# Antibody Fv design against a PadR-like regulator

The target is a PadR-like family transcriptional regulator from Heyndrickxia coagulans.

Target sequence: MLYKDIFALKVYFIQYIPEEKILPLFQDQLDQREQKLSELKSRYQLIFAQREEKMGLVADELGHYLVLTKAISREESYVDWLKKSIRFIRQKR

Starting Fv (H: marks heavy-chain residues, L: light-chain residues and no prefix the target's, each chain numbered sequentially): VH: QVQLQESGAEVMKPGASVKISCKATGYFLSVINLEWVKQRPGHGLEWIGEIYPGKGDTYYNEKFKGKATFTADTSSNTAYMQLSSLTSEDSAVYYCARLNPNPPYWGQGTTLTVSS VL: DIELTQSPATLSVTPGDSVSLSCRASQSILKLLHWYQQKSHESPRLLIKYASTLQSGIPSRFSGSGSGTDFTLSINSVETEDFGMYFCQQVYTQPLTFGGGTKLEIK

All structures and binding outcomes here are computed predictions, and none has been measured in an experiment.

## Step 1: H:D57E

H:D57E has no appreciable effect on predicted binding. H:Asp57, in CDR-H2, lies close to the target's Asp80, which puts like charges side by side. Glutamate is longer by a methylene group but just as acidic, and it also ends up near Asp80. The mutation apparently neither relieves nor worsens the repulsion, and the starting design remains the best design so far.

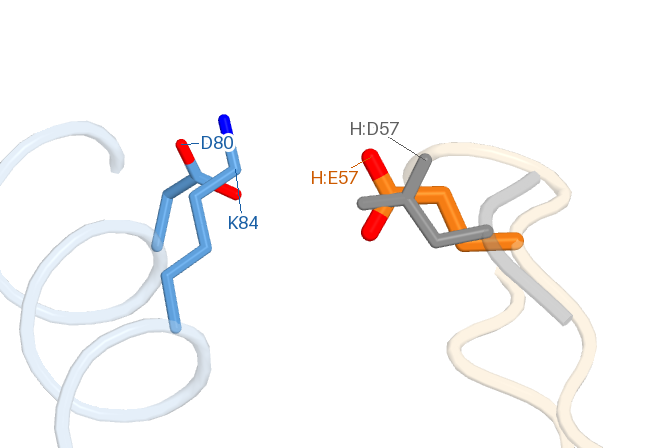
H:D57E beside the target's Asp80 and Lys84, with the old side chain in gray, the new one in orange and target residues in blue. Only one of the repeated predictions is pictured each time, with dashes for its possible hydrogen bonds; only those that persist from model to model count as bonds in the text.

## Step 2: L:T93W

According to the structural model, L:T93W increases binding to the target. L:Thr93, in CDR-L3, makes a hydrogen bond to the backbone of Arg90. Tryptophan gives this up and lies against Lys92 and Arg93, in the loop at the target's C-terminus. Nearby, L:Tyr92 gains a hydrogen bond to Glu19, and L:Leu96 comes into contact with Arg90.

Lysine and arginine have long aliphatic stems that can rest on a broad indole ring, which probably explains why this basic tail suits tryptophan. The mutation is carried forward.

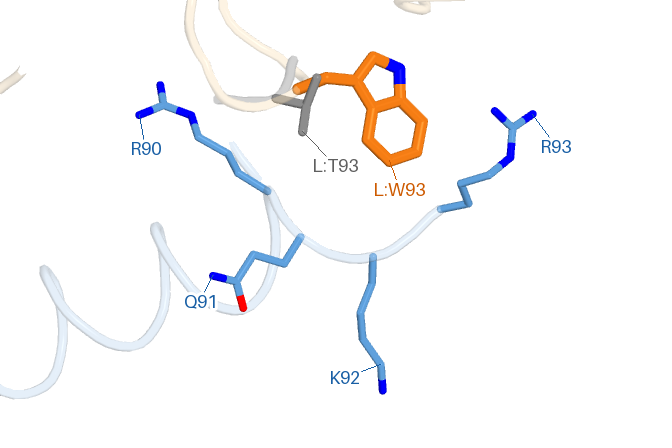
L:T93W with the target's Arg90, Gln91, Lys92 and Arg93.

## Step 3: H:N33Y

A change is made to CDR-H1: H:N33Y. The predicted outcome for binding is a steep decline. H:Asn33 sits against Lys83 and forms a hydrogen bond with it. With tyrosine there, the complex cannot be placed reliably, so the new contacts are unknown. A plausible reading is that a site fitted to a small amide has too little room for a phenol ring. Asparagine stays.

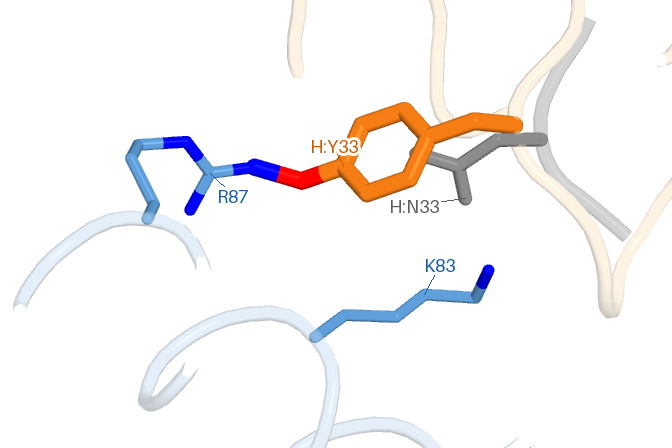
H:N33Y with the target's Lys83 and Arg87.

## Step 4: H:Y52Q

The H:Y52Q change seems to hurt modelled binding badly. H:Tyr52, in CDR-H2, rests against Asp80 and Lys83, which are about one turn apart on a target helix. The glutamine variant yields no trustworthy binding arrangement. Glutamine can still form hydrogen bonds, but it lacks a flat, rigid face, so the ring may be what this patch needs. The mutation is dropped.

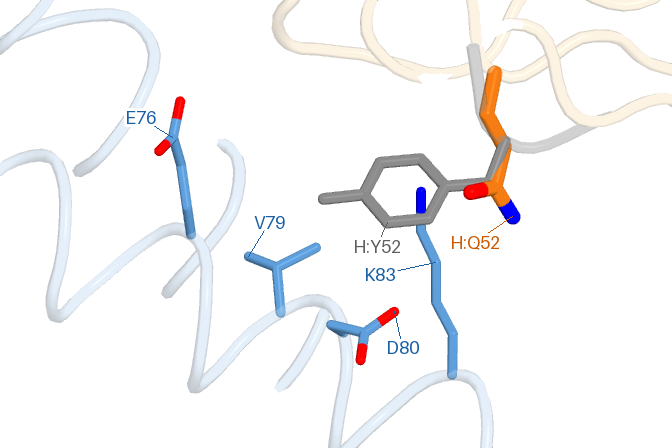
H:Y52Q with the target's Glu76, Val79, Asp80 and Lys83.

## Step 5: L:Y50D

If L:Y50D is made, binding to the target is likely to be much poorer. L:Tyr50, in CDR-L2, lies against Pro24, and aromatic rings commonly stack well on proline. With aspartate, the position of the Fv on the target becomes uncertain. The likely cost is the loss of that stacking, together with a charge placed beside a nonpolar residue that cannot compensate it. Tyrosine is retained.

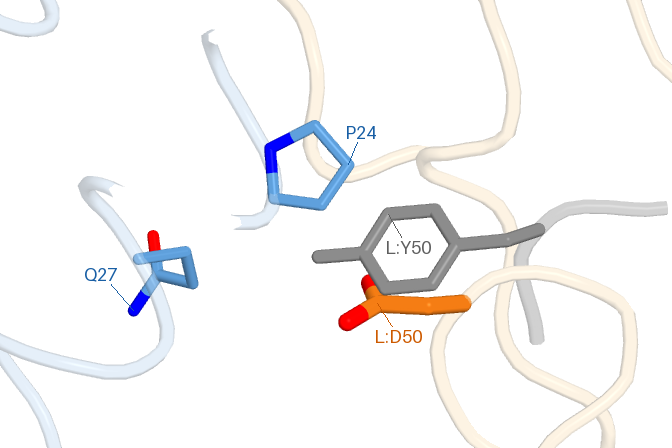
L:Y50D with the target's Pro24 and Gln27.

## Step 6: H:V31I

H:V31I improves predicted binding. H:Val31, in CDR-H1, nestles against Glu34, Leu37 and Lys41, while its backbone forms a hydrogen bond to Lys83. Isoleucine preserves all of this and also reaches Ser38.

Both side chains are hydrophobic and beta-branched, so the extra carbon probably fills spare room along the helix without disturbing the loop. The mutation joins L:T93W in the best design so far.

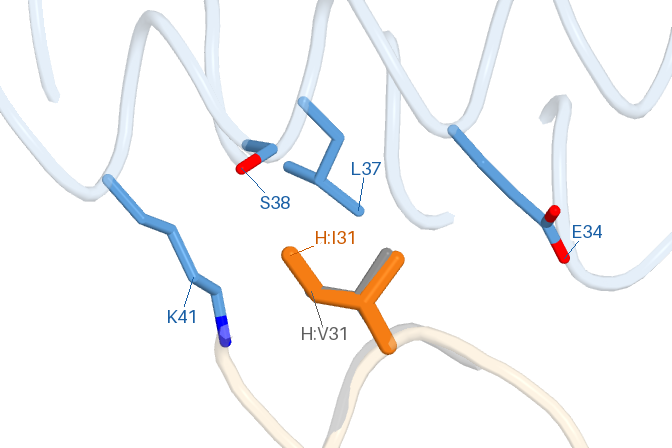
H:V31I with the target's Glu34, Leu37, Ser38 and Lys41.

## Step 7: H:G54K

According to the structural model, H:G54K greatly decreases binding to the target. H:Gly54, in CDR-H2, has no consistent contact with the target. Lysine forms a salt bridge with Asp80, and H:Asp57 no longer sits near that acid, but the Fv also shifts on the target.

The local electrostatics look more favorable, so they do not explain the result. Glycine allows backbone angles that are costly for other residues, and replacing it may strain the CDR-H2 turn or force a poorer overall fit. Glycine is kept.

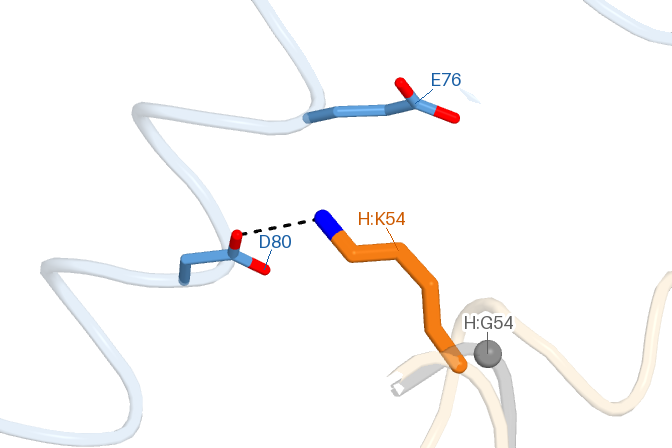
H:G54K with the target's Glu76 and Asp80.

## Step 8: L:V91A

A change is made to CDR-L3: L:V91A. The computed outcome for binding is a large decline. L:Val91 forms a hydrogen bond to Arg90 through its backbone, and alanine does the same. The differences appear in CDR-H3, where H:Pro101 loses its contact with Asp31, while H:Asn100 and H:Asn102 gain hydrogen bonds to that residue.

These contacts give no clear reason for the drop. The valine side chain may support the neighboring loops, so that trimming it lets CDR-H3 rearrange. The mutation is not adopted.

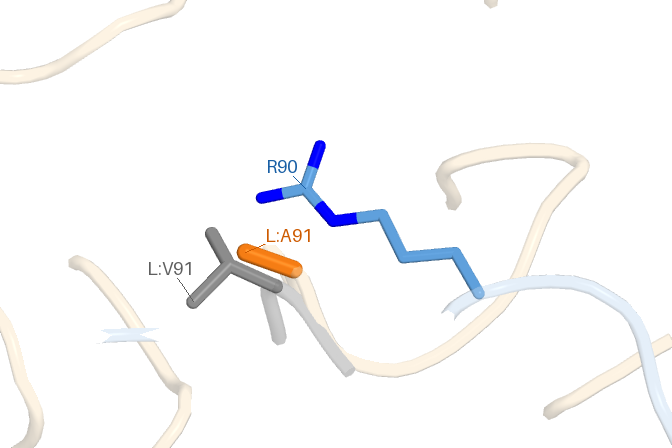
L:V91A with the target's Arg90.

## Step 9: L:W93N

The L:W93N change seems to hurt predicted binding considerably. Where tryptophan lies against Lys92 and Arg93, asparagine only grazes Arg90 and Arg93. The hydrogen bond from L:Tyr92 to Glu19 disappears, as does the contact between L:Gln94 and Arg90.

Threonine and asparagine are both small and polar, and both fare worse than tryptophan. This suggests that a broad side chain is needed to cover the target's tail and steady the rest of CDR-L3. Tryptophan stays.

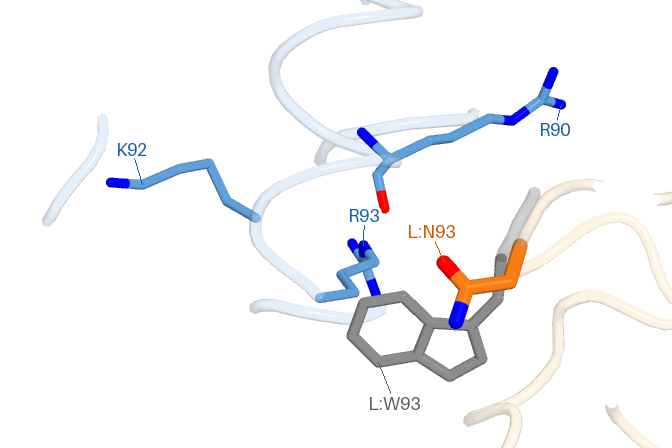
L:W93N with the target's Arg90, Lys92 and Arg93.

## Step 10: H:I32F

If H:I32F is made, binding to the target is likely to be better. H:Ile32, in CDR-H1, touches Glu34, and phenylalanine has the same partner. Next door, H:Asn33 loses its hydrogen bond to Lys83, although it still lies against that residue.

The contacts alone do not account for the gain. The ring may cover the aliphatic part of Glu34 more fully, or seat the loop better within the Fv. The mutation is carried forward with L:T93W and H:V31I.

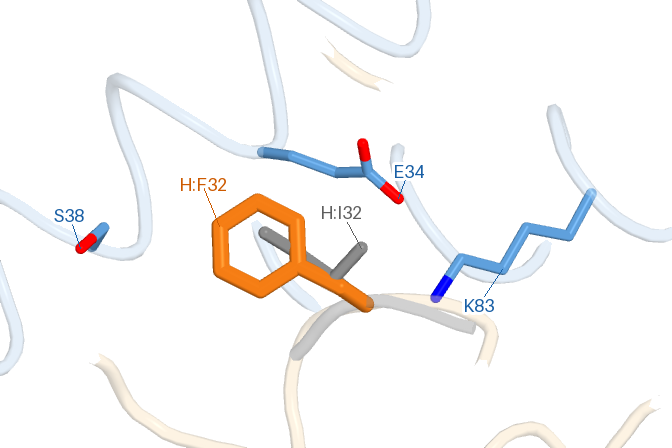
H:I32F with the target's Glu34, Ser38 and Lys83.

## Step 11: H:P103R

H:P103R sharply weakens predicted binding. H:Pro103, in CDR-H3, makes no lasting contact with the target. Arginine lies against Asp31, forms a salt bridge with it and makes a hydrogen bond to Gln35. Other polar links appear too: H:Arg98 pairs with Glu34, H:Asn102 with Asp28, and L:Gln94 with Arg87. However, H:Asn33 loses its packing against Lys83, H:Tyr52 against Asp80, and H:Pro101 against Asp31.

Proline restricts the backbone and may hold CDR-H3 in a shape that lets the other loops sit closely. Exposed polar pairs compete with water and seem to be poor compensation for that fit. Proline is retained.

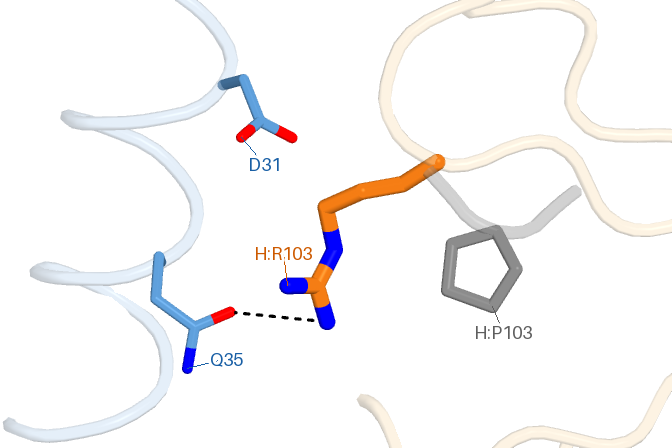
H:P103R with the target's Asp31 and Gln35.

## Step 12: H:Y52R

According to the structural model, H:Y52R markedly decreases binding to the target. The tyrosine contacts with Asp80 and Lys83 give way to a complex with no dependable orientation. Arginine could in principle pair with Asp80, but it would also bring a positive charge close to Lys83. Like glutamine, it is flexible and has no aromatic ring, which may be their shared weakness. The best design so far is unchanged.

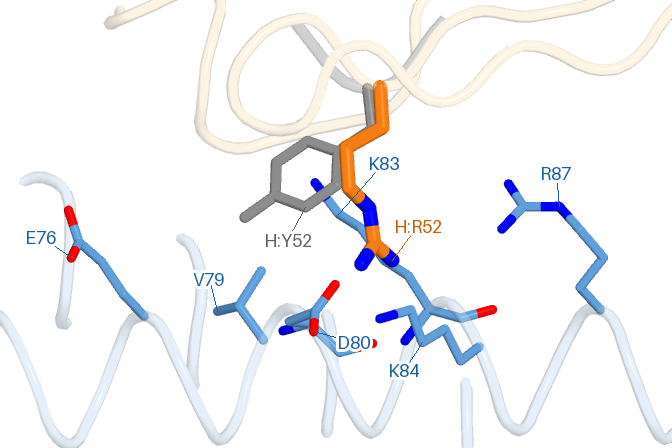
H:Y52R laid onto the earlier design's pose, with the target's Glu76, Val79, Asp80, Lys83, Lys84 and Arg87.

## Step 13: H:Y52D

A change is made to CDR-H2: H:Y52D. The modelled outcome for binding is a severe decline. In place of the ring's packing, aspartate forms a salt bridge with Lys83 but sits near the like-charged Asp80. In the light chain, L:Gln94 gains a hydrogen bond to Arg87 and loses its main-chain hydrogen bond with Arg90. L:Tyr92 lets go of Glu19, and L:Leu96 of Arg90.

Neutral, positive and negative replacements all do much worse here, so the common cause is probably the missing ring. Tyrosine can lie across an adjacent acid and base without repelling either, and it is kept.

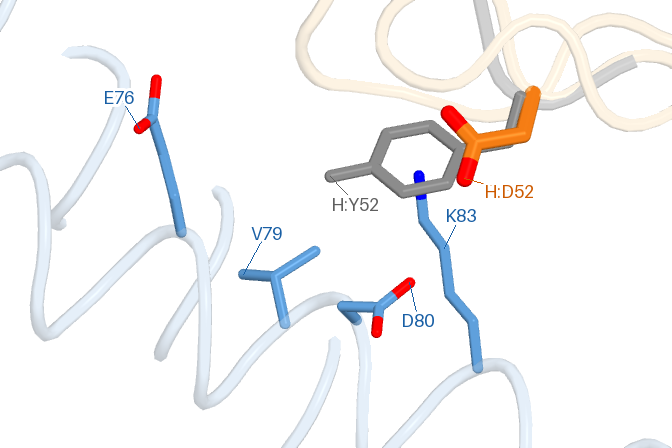
H:Y52D with the target's Glu76, Val79, Asp80 and Lys83.

## Step 14: L:L32R

The L:L32R change seems to hurt computed binding a great deal. L:Leu32, in CDR-L1, fits against Leu23 and Pro24, a small hydrophobic patch on a highly charged surface. No convincing complex emerges with arginine. Burying a guanidinium group against nonpolar residues is costly, which probably makes it a poor substitute for leucine. The mutation is discarded.

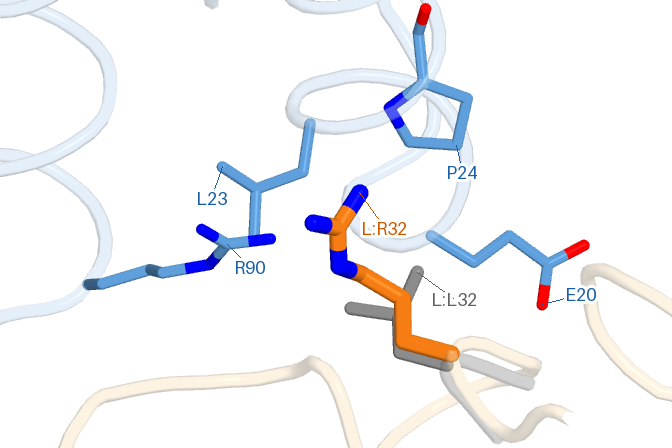
L:L32R laid onto the earlier design's pose, with the target's Glu20, Leu23, Pro24 and Arg90.

## Step 15: H:E50I

If H:E50I is made, binding to the target is likely to be far poorer. H:Glu50, at the start of CDR-H2, forms a salt bridge with Arg87. Isoleucine cannot do so, and the prediction no longer settles on a credible placement. Arg87 would be left facing a hydrocarbon without its counter-charge, so this salt bridge appears to be an important anchor. Glutamate stays.

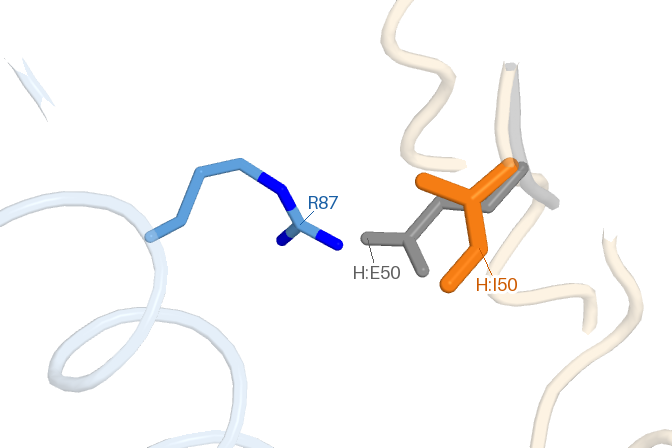
H:E50I laid onto the earlier design's pose, with the target's Arg87.

## Step 16: H:D57W

H:D57W strongly weakens predicted binding. Tryptophan removes the negative charge that H:Asp57 holds near Asp80, yet the variant has no well-defined binding mode, so there are no new contacts to interpret. Since glutamate is tolerated, the indole may be too bulky, or an acid may be useful near the target's Lys84. Aspartate is retained.

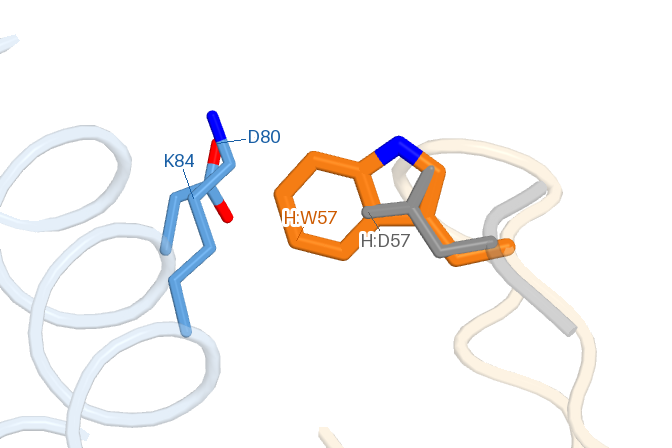
H:D57W with the target's Asp80 and Lys84.

## The resulting design

The best design overall combines L:T93W, H:V31I and H:I32F. It is predicted to bind far better than the starting design, and its interface is modelled with confidence.

Final Fv: VH: QVQLQESGAEVMKPGASVKISCKATGYFLSIFNLEWVKQRPGHGLEWIGEIYPGKGDTYYNEKFKGKATFTADTSSNTAYMQLSSLTSEDSAVYYCARLNPNPPYWGQGTTLTVSS VL: DIELTQSPATLSVTPGDSVSLSCRASQSILKLLHWYQQKSHESPRLLIKYASTLQSGIPSRFSGSGSGTDFTLSINSVETEDFGMYFCQQVYWQPLTFGGGTKLEIK

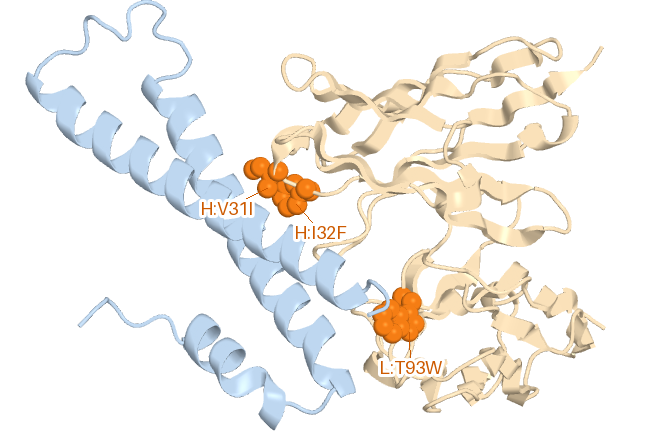
The whole final complex, with the target in pale blue, the binder in pale orange and the side chains that differ from the start as orange spheres.

## What this target wants from a binder

Although the site is rich in charged residues, the predictions mostly favor hydrophobic and aromatic side chains laid against it. In CDR-H1, they favor isoleucine at H:31 along Glu34, Leu37, Ser38 and Lys41, phenylalanine at H:32 on Glu34, and the compact H:Asn33 beside Lys83. H:Phe28 extends this contact toward Gln45, though its contribution is untested. In CDR-H2, they favor the ring of H:Tyr52 across Asp80 and Lys83, and the charge of H:Glu50 opposite Arg87. Either acid serves at H:57.

On the light chain, the predictions favor L:Leu32 and L:Tyr50 over the nonpolar patch around Pro24. They also favor tryptophan at L:93, which in the final complex covers Arg90, Gln91 and Lys92 while its CDR-L3 neighbors hold Arg90 and Glu19.

The predictions disfavor replacing those packing side chains with polar or charged ones, and putting large rings at H:33 or H:57. They also favor keeping H:Gly54, H:Pro103 and L:Val91, which may shape the loops despite having little side-chain contact with the target. A new salt bridge is no assurance of better predicted binding: those made from H:52, H:54 and H:103 each come with lost contacts or a shifted Fv, and with a much poorer result.